# Reshaping a nanobody against a Pseudomonas histidine phosphatase family protein

A tryptophan sat on a helix at one end of the site, close to an arginine and a glutamate. Beyond it lay loops rich in acidic residues. This surface belonged to a histidine phosphatase family protein from Pseudomonas, the target for a nanobody of 124 residues. All structures and outcomes here were predicted by computer, and none was measured in an experiment.

Target sequence (possibly one domain of the protein): MPIRLSFICHARTEAQRLGRFPQDEPAESKSLEKAGQLATVLKKPVRILCAPETRTLQTAHALGSEIEIVPALEEYDFGDWRGQSLSDLQESTPQALADWLSNPYAAPHHGESVQDLCLRVGAWLDEFREEGHFAVVTHPFVIRAAILHALAASTASFNLIDIEPLAVVDLRFNERWRLRF

Starting nanobody: QVQLQESGGGLVQAGGSLRLSCAASGRTLRDLHIGWFRQAPGKEREFVAAVRGYSGSTYYADSVKGRFTISRDNAKNTVFLQMNSLKPEDTAVYYCAGVIVARNLRSPDNYDYWGKGTQVTVSS

The predicted pose of the binder on its target:
């Protein structure tokens, strides 16, 4: 049963530009224009799966009109760190930040650990059973988790993967998930 | 349209136990983050416990850690709160709440769906 998931990172937000952890901010209009251009490069229209946040919905609507909301693709829960800048956390709670960056089981912000995120994304991938090509509009951390799952890679590699706004990552299933460039 | 219905409240002596149920309809538990909150007379609604939809990860207020356990039965689409070693200060109306997109699950302002509540009274 061939499956192709084209994971698409949401369009850029002000939070990303300013080095802040995300909240409910919208995507920037210039980046949404680029998302519309990406739609013309994607092949024949496919079903769009979308994380529930405003920034992912705006990006998905720039790609097409047949959108299904998938709660399992929601943003990493940054807990108490929502909206805060990395520089402020380095100043106020440097040990919590260091623990978070080095330990995939840590959740000093009272949200998700990296391990928790990887488990939910991996479970979603392994339960996905619809043949065809889907665009999957979601978040950088979710895409990192999807890549690690496809590669059977350690969560130690999570912070070695950078996902830029509107990046496209192809995962293909034929007996197992494979990362395709 | 998600609907939540609590049950299992009642009167119990200090040191006793109760099990609350929250039956969900309109959406599967895998798509919902569920929290338990409580409100004593004259006080603000406070966080008790929560469970994430897809992952099943659980969170507890410090005041109930080790005494309360949140769990799910996906076949019945029901969340439970097992309350052990109850104290008079646990006396409150207990509410089940739900939301599809998690933010801070400890804040009642981040939940969209609420049950009507069930009274728990702990006598000394």
């Amino acid at each position: 049963m061939p499956i192709r998931l084209s994971f698409i990172c949401h369009a850029r937000t002000e939070a990303q530009r300013l080095g802040r952890f995300p909240q409910d901010e919208p995507a920037e209009s210039k980046s949404l224009e680029k998302a519309g251009q990406l739609a013309t490069v994607l092949k024949k229209p496919v079903r769009i799966l979308c994380a529930p946040e405003t920034r992912t919905l705006q990006t998905a609507h720039a790609l097409g009109s047949e959108i299904e909301i998938v709660p399992a693709l929601e943003e990493y829960d940054f807990g108490d760190w929502r909206g805060q800048s990395l520089s402020d956390l380095q100043e106020s709670t440097p040990q919590a930040l260091a623990d978070w960056l080095s330990n995939p089981y840590a959740a000093p912000h009272h949200g998700e650990s990296v391990q928790d995120l990887c488990l939910r994304v991996g479970a979603w991938l392994d339960e996905f059973r619809e043949e065809g090509h889907f665009a999957v509009v979601t978040h950088p951390f979710v895409i990192r988790a999807a890549i690690l799952h496809a590669l059977a890679a350690s969560t130690a590699s999570f912070n070695l993967i950078d996902i830029e706004p509107l990046a496209v990552v192809d995962l293909r299933f034929n007996e197992r998930w494979r990362l395709r460039f | 349209q998600v609907q939540l219905q609590e049950s299992g409240g009642g009167l119990v002596q200090a040191g006793g136990s109760l099990r609350l149920s929250c039956a969900a309809s309109g959406r599967t538990l895998r798509d919902l983050h569920i929290g338990w909150f409580r409100q004593a007379p004259g006080k603000e609604r406070e966080f008790v416990a929560a469970v994430r939809g897809y992952s099943g990860s659980t969170y507890y207020a410090d005041s109930v850690k080790g005494r309360f356990t949140i769990s799910r039965d996906n076949a019945k689409n029901t969340v439970f709160l097992q309350m052990n070693s109850l104290k008079p200060e646990d006396t409150a109306v207990y509410y089940c709440a739900g939301v599809i997109v998690a933010r801070n699950l400890r804040s009642p302002d981040n939940y969209d769906y609420w049950g009507k509540g069930t009274q728990v009274t702990v006598s000394s």

Residues are numbered sequentially along each chain, without an antibody numbering scheme. Each variant was built on the working design, the best so far, and compared with it.

## CDR3 and the helical patch

The first swap was Val101Tyr in the binder's CDR3, where valine rested against the target's Pro52 and Glu53. In the prediction, it disfavored binding, and valine stayed. The complex could not be modelled reliably, so a poor fit for the larger, hydroxyl-bearing ring was only a guess.

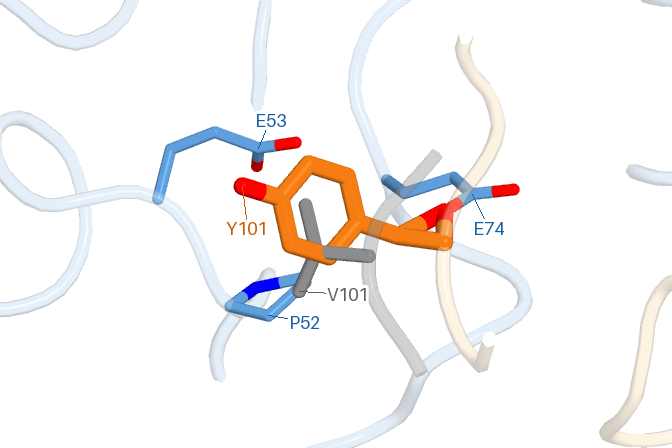
Val101Tyr near the target's Pro52, Glu53 and Glu74, with the old side chain gray, the new one orange and target residues blue. In every panel, a dashed line is a polar contact in that particular model; the description keeps to bonds found in a majority of the models.

Arg30Val and Tyr54His came together. The binder's Arg30 formed a salt bridge with the target's Glu127, while its Tyr54 hydrogen-bonded to that glutamate and lay against Ala72, Arg120, Ala123 and Trp124. The pair was predicted to leave a weaker binder and was dropped. No dependable pose emerged, and either the lost charge or the smaller ring could have been responsible.

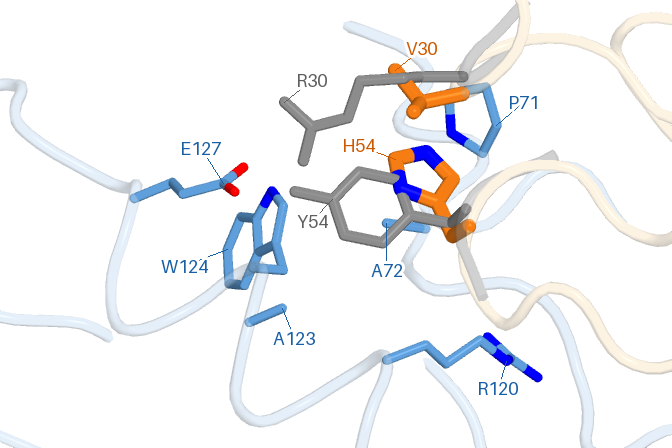
Arg30Val and Tyr54His, with target residues including Arg120, Trp124 and Glu127.

Arg103Asn replaced a CDR3 arginine that paired with the target's Asp24 and leaned on its Arg82. The model suggested that this enhanced recognition, and the swap was kept. Asparagine gave up the salt bridge but hydrogen-bonded to Arg82 while still packing there, and the binder's Asn104 gained a backbone hydrogen bond to the target's Asp77. A neutral amide probably made a better neighbor for Arg82 than another positive charge.

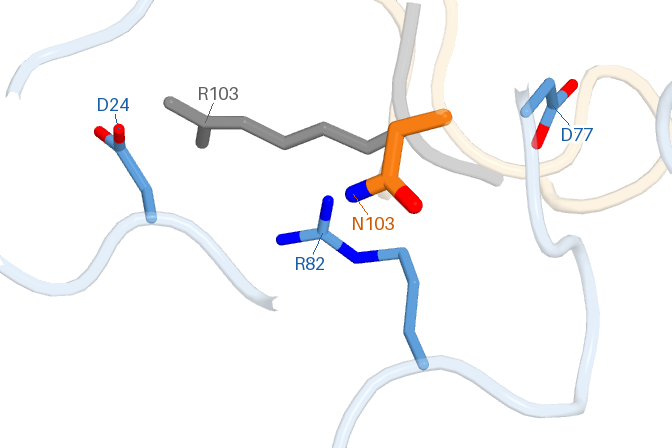
Arg103Asn with the target's Asp24, Asp77 and Arg82.

Next came Val101Phe, at a valine that now touched only the target's Pro52. Modelled with the target, this variant seemed a much weaker binder and was set aside. Its placement was too uncertain to reveal a cause.

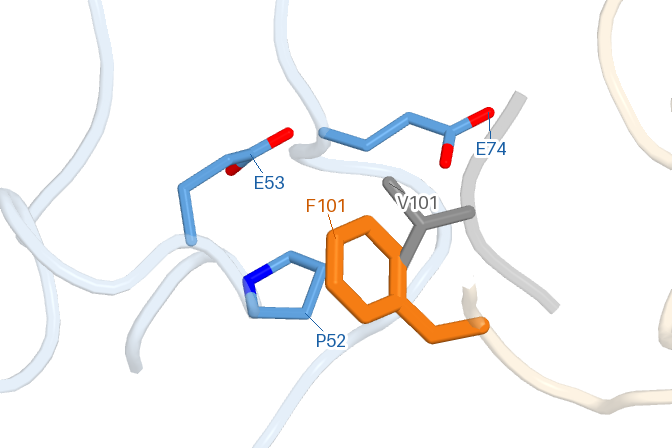
Val101Phe with the target's Pro52, Glu53 and Glu74.

## Around Asp116 and Pro52

Ser57Lys changed a CDR2 serine that hydrogen-bonded to the target's Asp116. After this swap the binder was predicted to bind tighter, and it became the working design. Lysine formed a salt bridge with Asp116 and packed against both it and Glu112, so a positive charge appeared to suit this acidic corner. Among other shifts, the binder's Tyr59 moved its hydrogen bond from the target's Asp116 to Asp77, and Tyr54 gained one to the backbone of the target's Trp124.

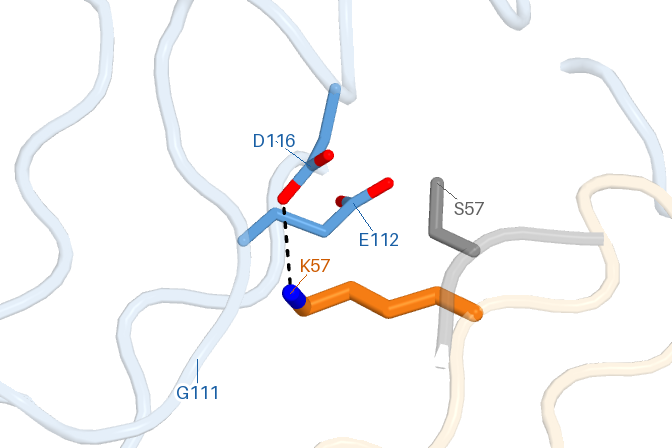
Ser57Lys with the target's Gly111, Glu112 and Asp116.

Val101Phe was then tried with Lys57 in place, the valine again touching the target's Pro52 and Glu53. Predicted association was favored over the working design, and phenylalanine was carried forward. The ring packed on Pro52, as aromatic rings often do on proline, but the binder lost contacts elsewhere, including the hydrogen bond from its His33 to the target's Glu74. The contacts did not explain the reversal, which may have reflected the changed background or uncertainty in the prediction.

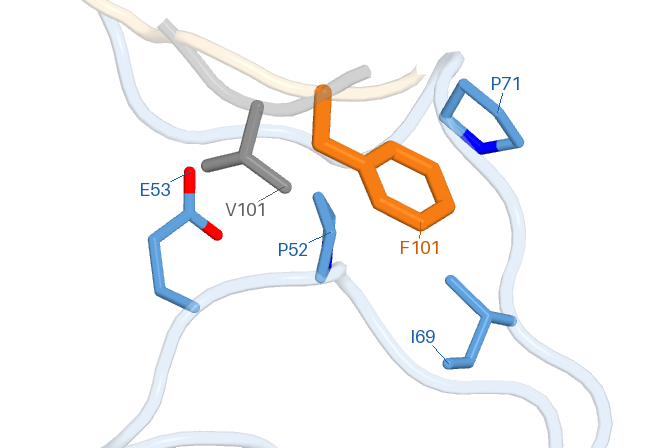
Val101Phe with the target's Pro52, Glu53, Ile69 and Pro71.

## The later stretch of CDR3

Ser107Gln and Asn110Thr altered binder residues that had no consistent contact with the target. Together they disfavored binding in the model and were not kept. Neither new side chain settled against the target, and the binder's His33 even regained its bond to Glu74, so the contacts offered no explanation.

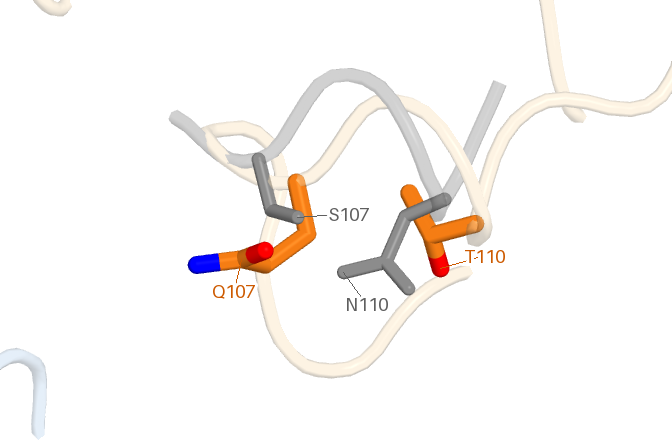
Ser107Gln and Asn110Thr, with no target residue near enough to draw.

Asn110Thr was also paired with Asn104Gly, which removed a binder side chain lying on the target's Arg82. This combination was expected to leave a stronger binder, and both swaps joined the working design. The backbone of Gly104 hydrogen-bonded to the target's Asp77, while Thr110 only grazed Arg82. The binder's Asp31, His33 and Arg52 recovered contacts with Pro71, Glu74 and Glu112 respectively, although Ser55 and Tyr59 lost theirs with Arg120 and Asp77. Glycine may have let the loop settle closer, but neither swap was tested alone.

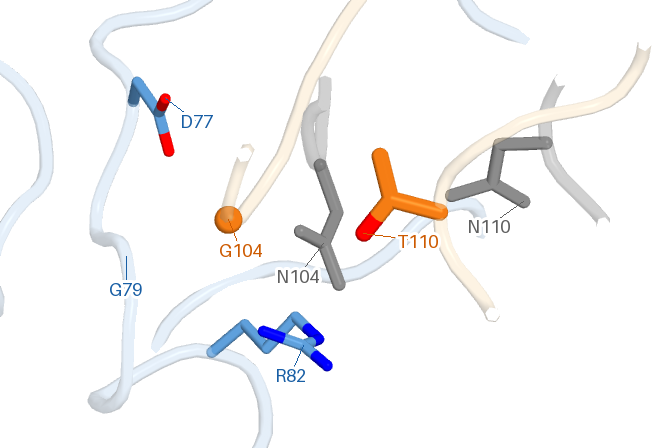
Asn104Gly and Asn110Thr with the target's Asp77, Gly79 and Arg82.

## CDR2 along Trp124 and Asp116

Tyr54Gly removed the binder ring that covered the target's Ala72, Arg120, Trp124 and Glu127 and hydrogen-bonded to Glu127 and the Trp124 backbone. The model suggested that this greatly hindered recognition, so tyrosine remained. No convincing complex formed, plausibly because glycine could replace neither the broad packing surface nor the hydroxyl.

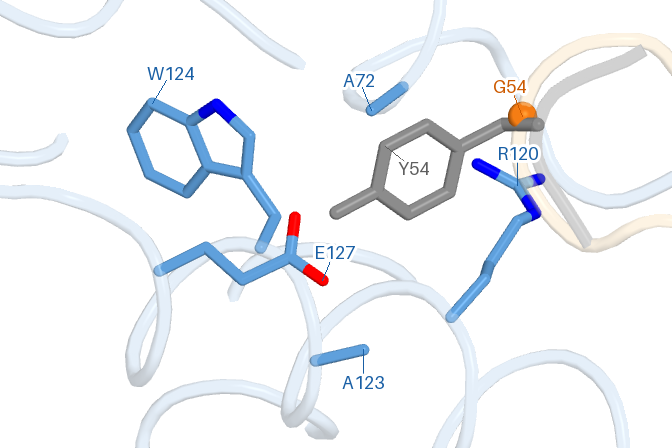
Tyr54Gly with target residues including Ala72, Arg120, Trp124 and Glu127.

Lys57Arg put another positive residue in place of the binder lysine that formed a salt bridge with the target's Asp116. In the modelled complex this variant appeared a far weaker binder, and lysine stayed. Without a trustworthy pose the cause was unclear, but charge alone seemed insufficient. Arginine's broad, flat tip may have fitted less well than lysine's compact amine.

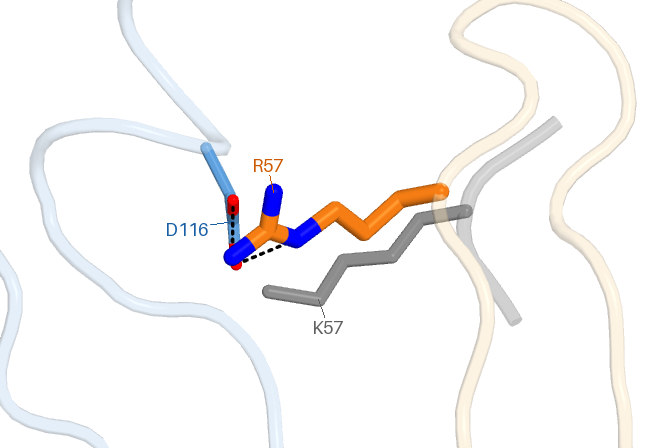
Lys57Arg beside the target's Asp116.

## Contacts with His110, Asp77 and Pro71

Arg106Leu changed a CDR3 residue resting on the target's His110. Afterward the binder was expected to bind about as before, and the working design kept arginine. Leucine rested on the same histidine, suggesting that this contact relied more on packing than on charge.

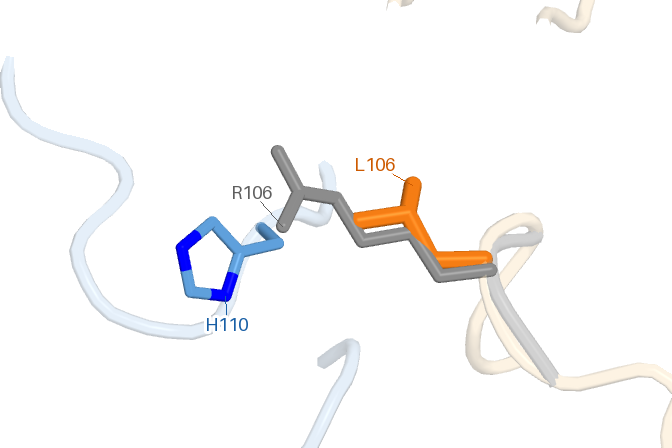
Arg106Leu beside the target's His110.

Gly104Tyr put a large ring where the binder's backbone hydrogen-bonded to the target's Asp77. Predicted association was strongly disfavored relative to the working design, and glycine was retained. Tyrosine packed on the target's Gly79 and Arg82, but the backbone bond disappeared, as did the salt bridge from the binder's Arg52 to the target's Glu112. New contacts elsewhere and relief of a like-charge encounter between Arg52 and the target's Arg120 evidently did not compensate. The ring's bulk probably displaced the loop.

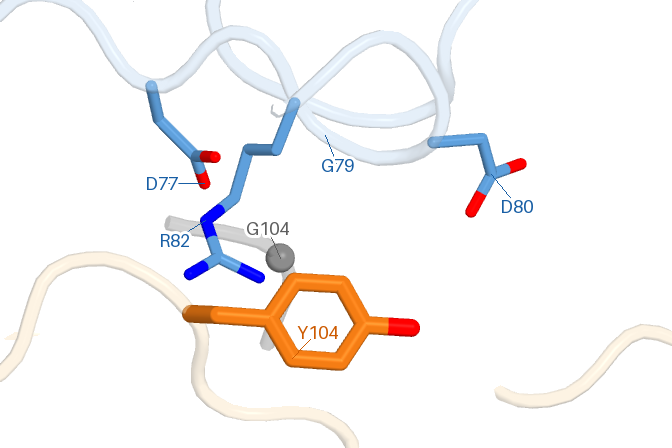
Gly104Tyr with the target's Asp77, Gly79, Asp80 and Arg82.

Asp31Leu replaced a CDR1 aspartate lying against the target's Pro71. It was computed to disfavor binding heavily and was discarded. Leucine might have seemed a natural partner for proline, but the model found no secure placement, leaving the result unexplained.

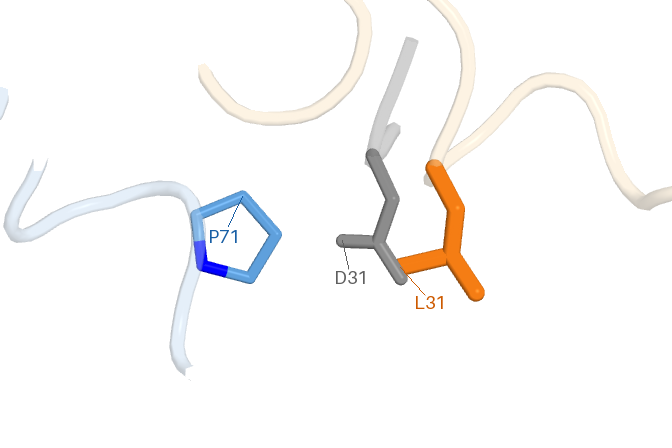
Asp31Leu beside the target's Pro71.

## The Glu74 and Gly111 loops and the Trp124 helix

Ile100Val and Gly104Ser were combined in CDR3. The isoleucine brushed the target's Pro52, Pro71 and Glu74, and the glycine held the backbone bond to Asp77. These swaps were predicted to leave a much weaker binder, and neither was adopted. Valine made no lasting contact, serine only skimmed the target's Arg82, and both the Asp77 bond and the bridge from the binder's Arg52 to Glu112 were lost. The resemblance to Gly104Tyr pointed toward position 104, though the valine could also have contributed.

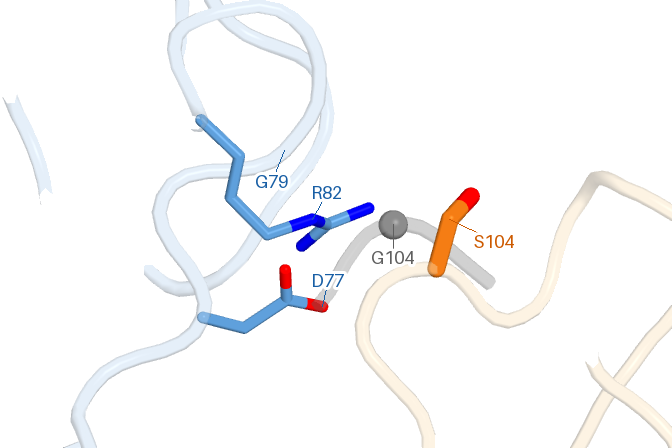
Gly104Ser with the target's Asp77, Gly79 and Arg82.

Gly104Ser was also tried with Tyr59Met. Alongside the glycine's bond to Asp77, the binder's Tyr59 packed on the target's Gly111 and hydrogen-bonded to its backbone. The model suggested that the pair severely hindered recognition, and the working design stood. No reliable pose resulted. Methionine lacked tyrosine's hydroxyl, but its effect could not be separated from that of the serine.

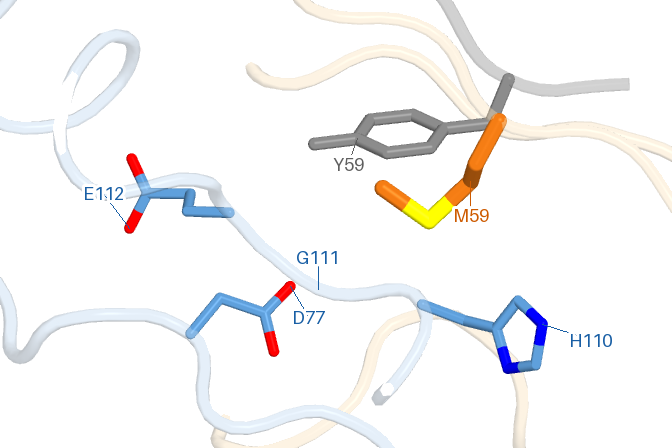
Tyr59Met with the target's Asp77, His110, Gly111 and Glu112.

Tyr54Asp placed a short acidic side chain where the binder's ring spanned the target's Ala72, Arg120, Trp124 and Glu127. This variant looked a far weaker binder in the model and was not retained. Its pose was uncertain, but aspartate would have sacrificed the ring's packing and might have repelled Glu127. Histidine and glycine had also fallen short here, consistent with a need for tyrosine's reach and hydroxyl.

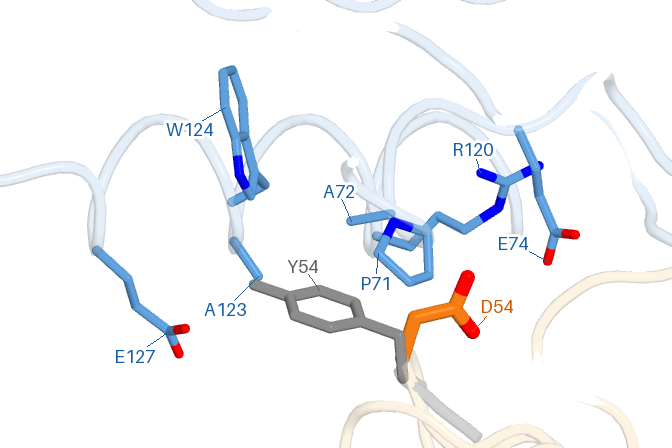
Tyr54Asp with target residues including Ala72, Arg120, Trp124 and Glu127.

## What the target asked of a binder

The best design carried Ser57Lys, Val101Phe, Arg103Asn, Asn104Gly and Asn110Thr. It was predicted to bind far better than the starting nanobody, with a confidently modelled interface.

Final nanobody: QVQLQESGGGLVQAGGSLRLSCAASGRTLRDLHIGWFRQAPGKEREFVAAVRGYSGKTYYADSVKGRFTISRDNAKNTVFLQMNSLKPEDTAVYYCAGVIFANGLRSPDTYDYWGKGTQVTVSS

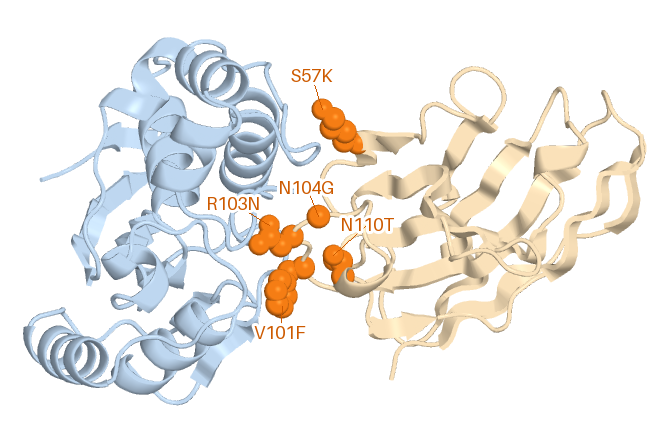
The whole final complex, with the target pale blue, the binder pale orange and side chains that differ from the start as orange spheres.

In CDR2, the predictions favored tyrosine at binder position 54, covering the target's Trp124 and Arg120 and bonding to Glu127, and lysine at 57, opposite Asp116. Supporting contacts, never tested singly, ran from the binder's Arg30 to Glu127, His33 to Glu74, Tyr59 to Gly111, and Arg52 to Glu74, Asp77 and Glu112.

In CDR3, they favored a neutral amide at 103 beside the target's Arg82 and a glycine at 104 whose backbone could reach Asp77. Phenylalanine at 101 ended up against the target's Asp24, Pro52, Glu53 and Glu74, but was favored only once Lys57 was present. Position 106 accepted either arginine or leucine against His110.

The predictions argued against shrinking Tyr54, adding bulk at 104, or placing arginine at 57 or leucine at 31. Overall, this acidic site seemed to want aromatic packing and well-placed positive charges, with a neutral polar partner beside its own Arg82.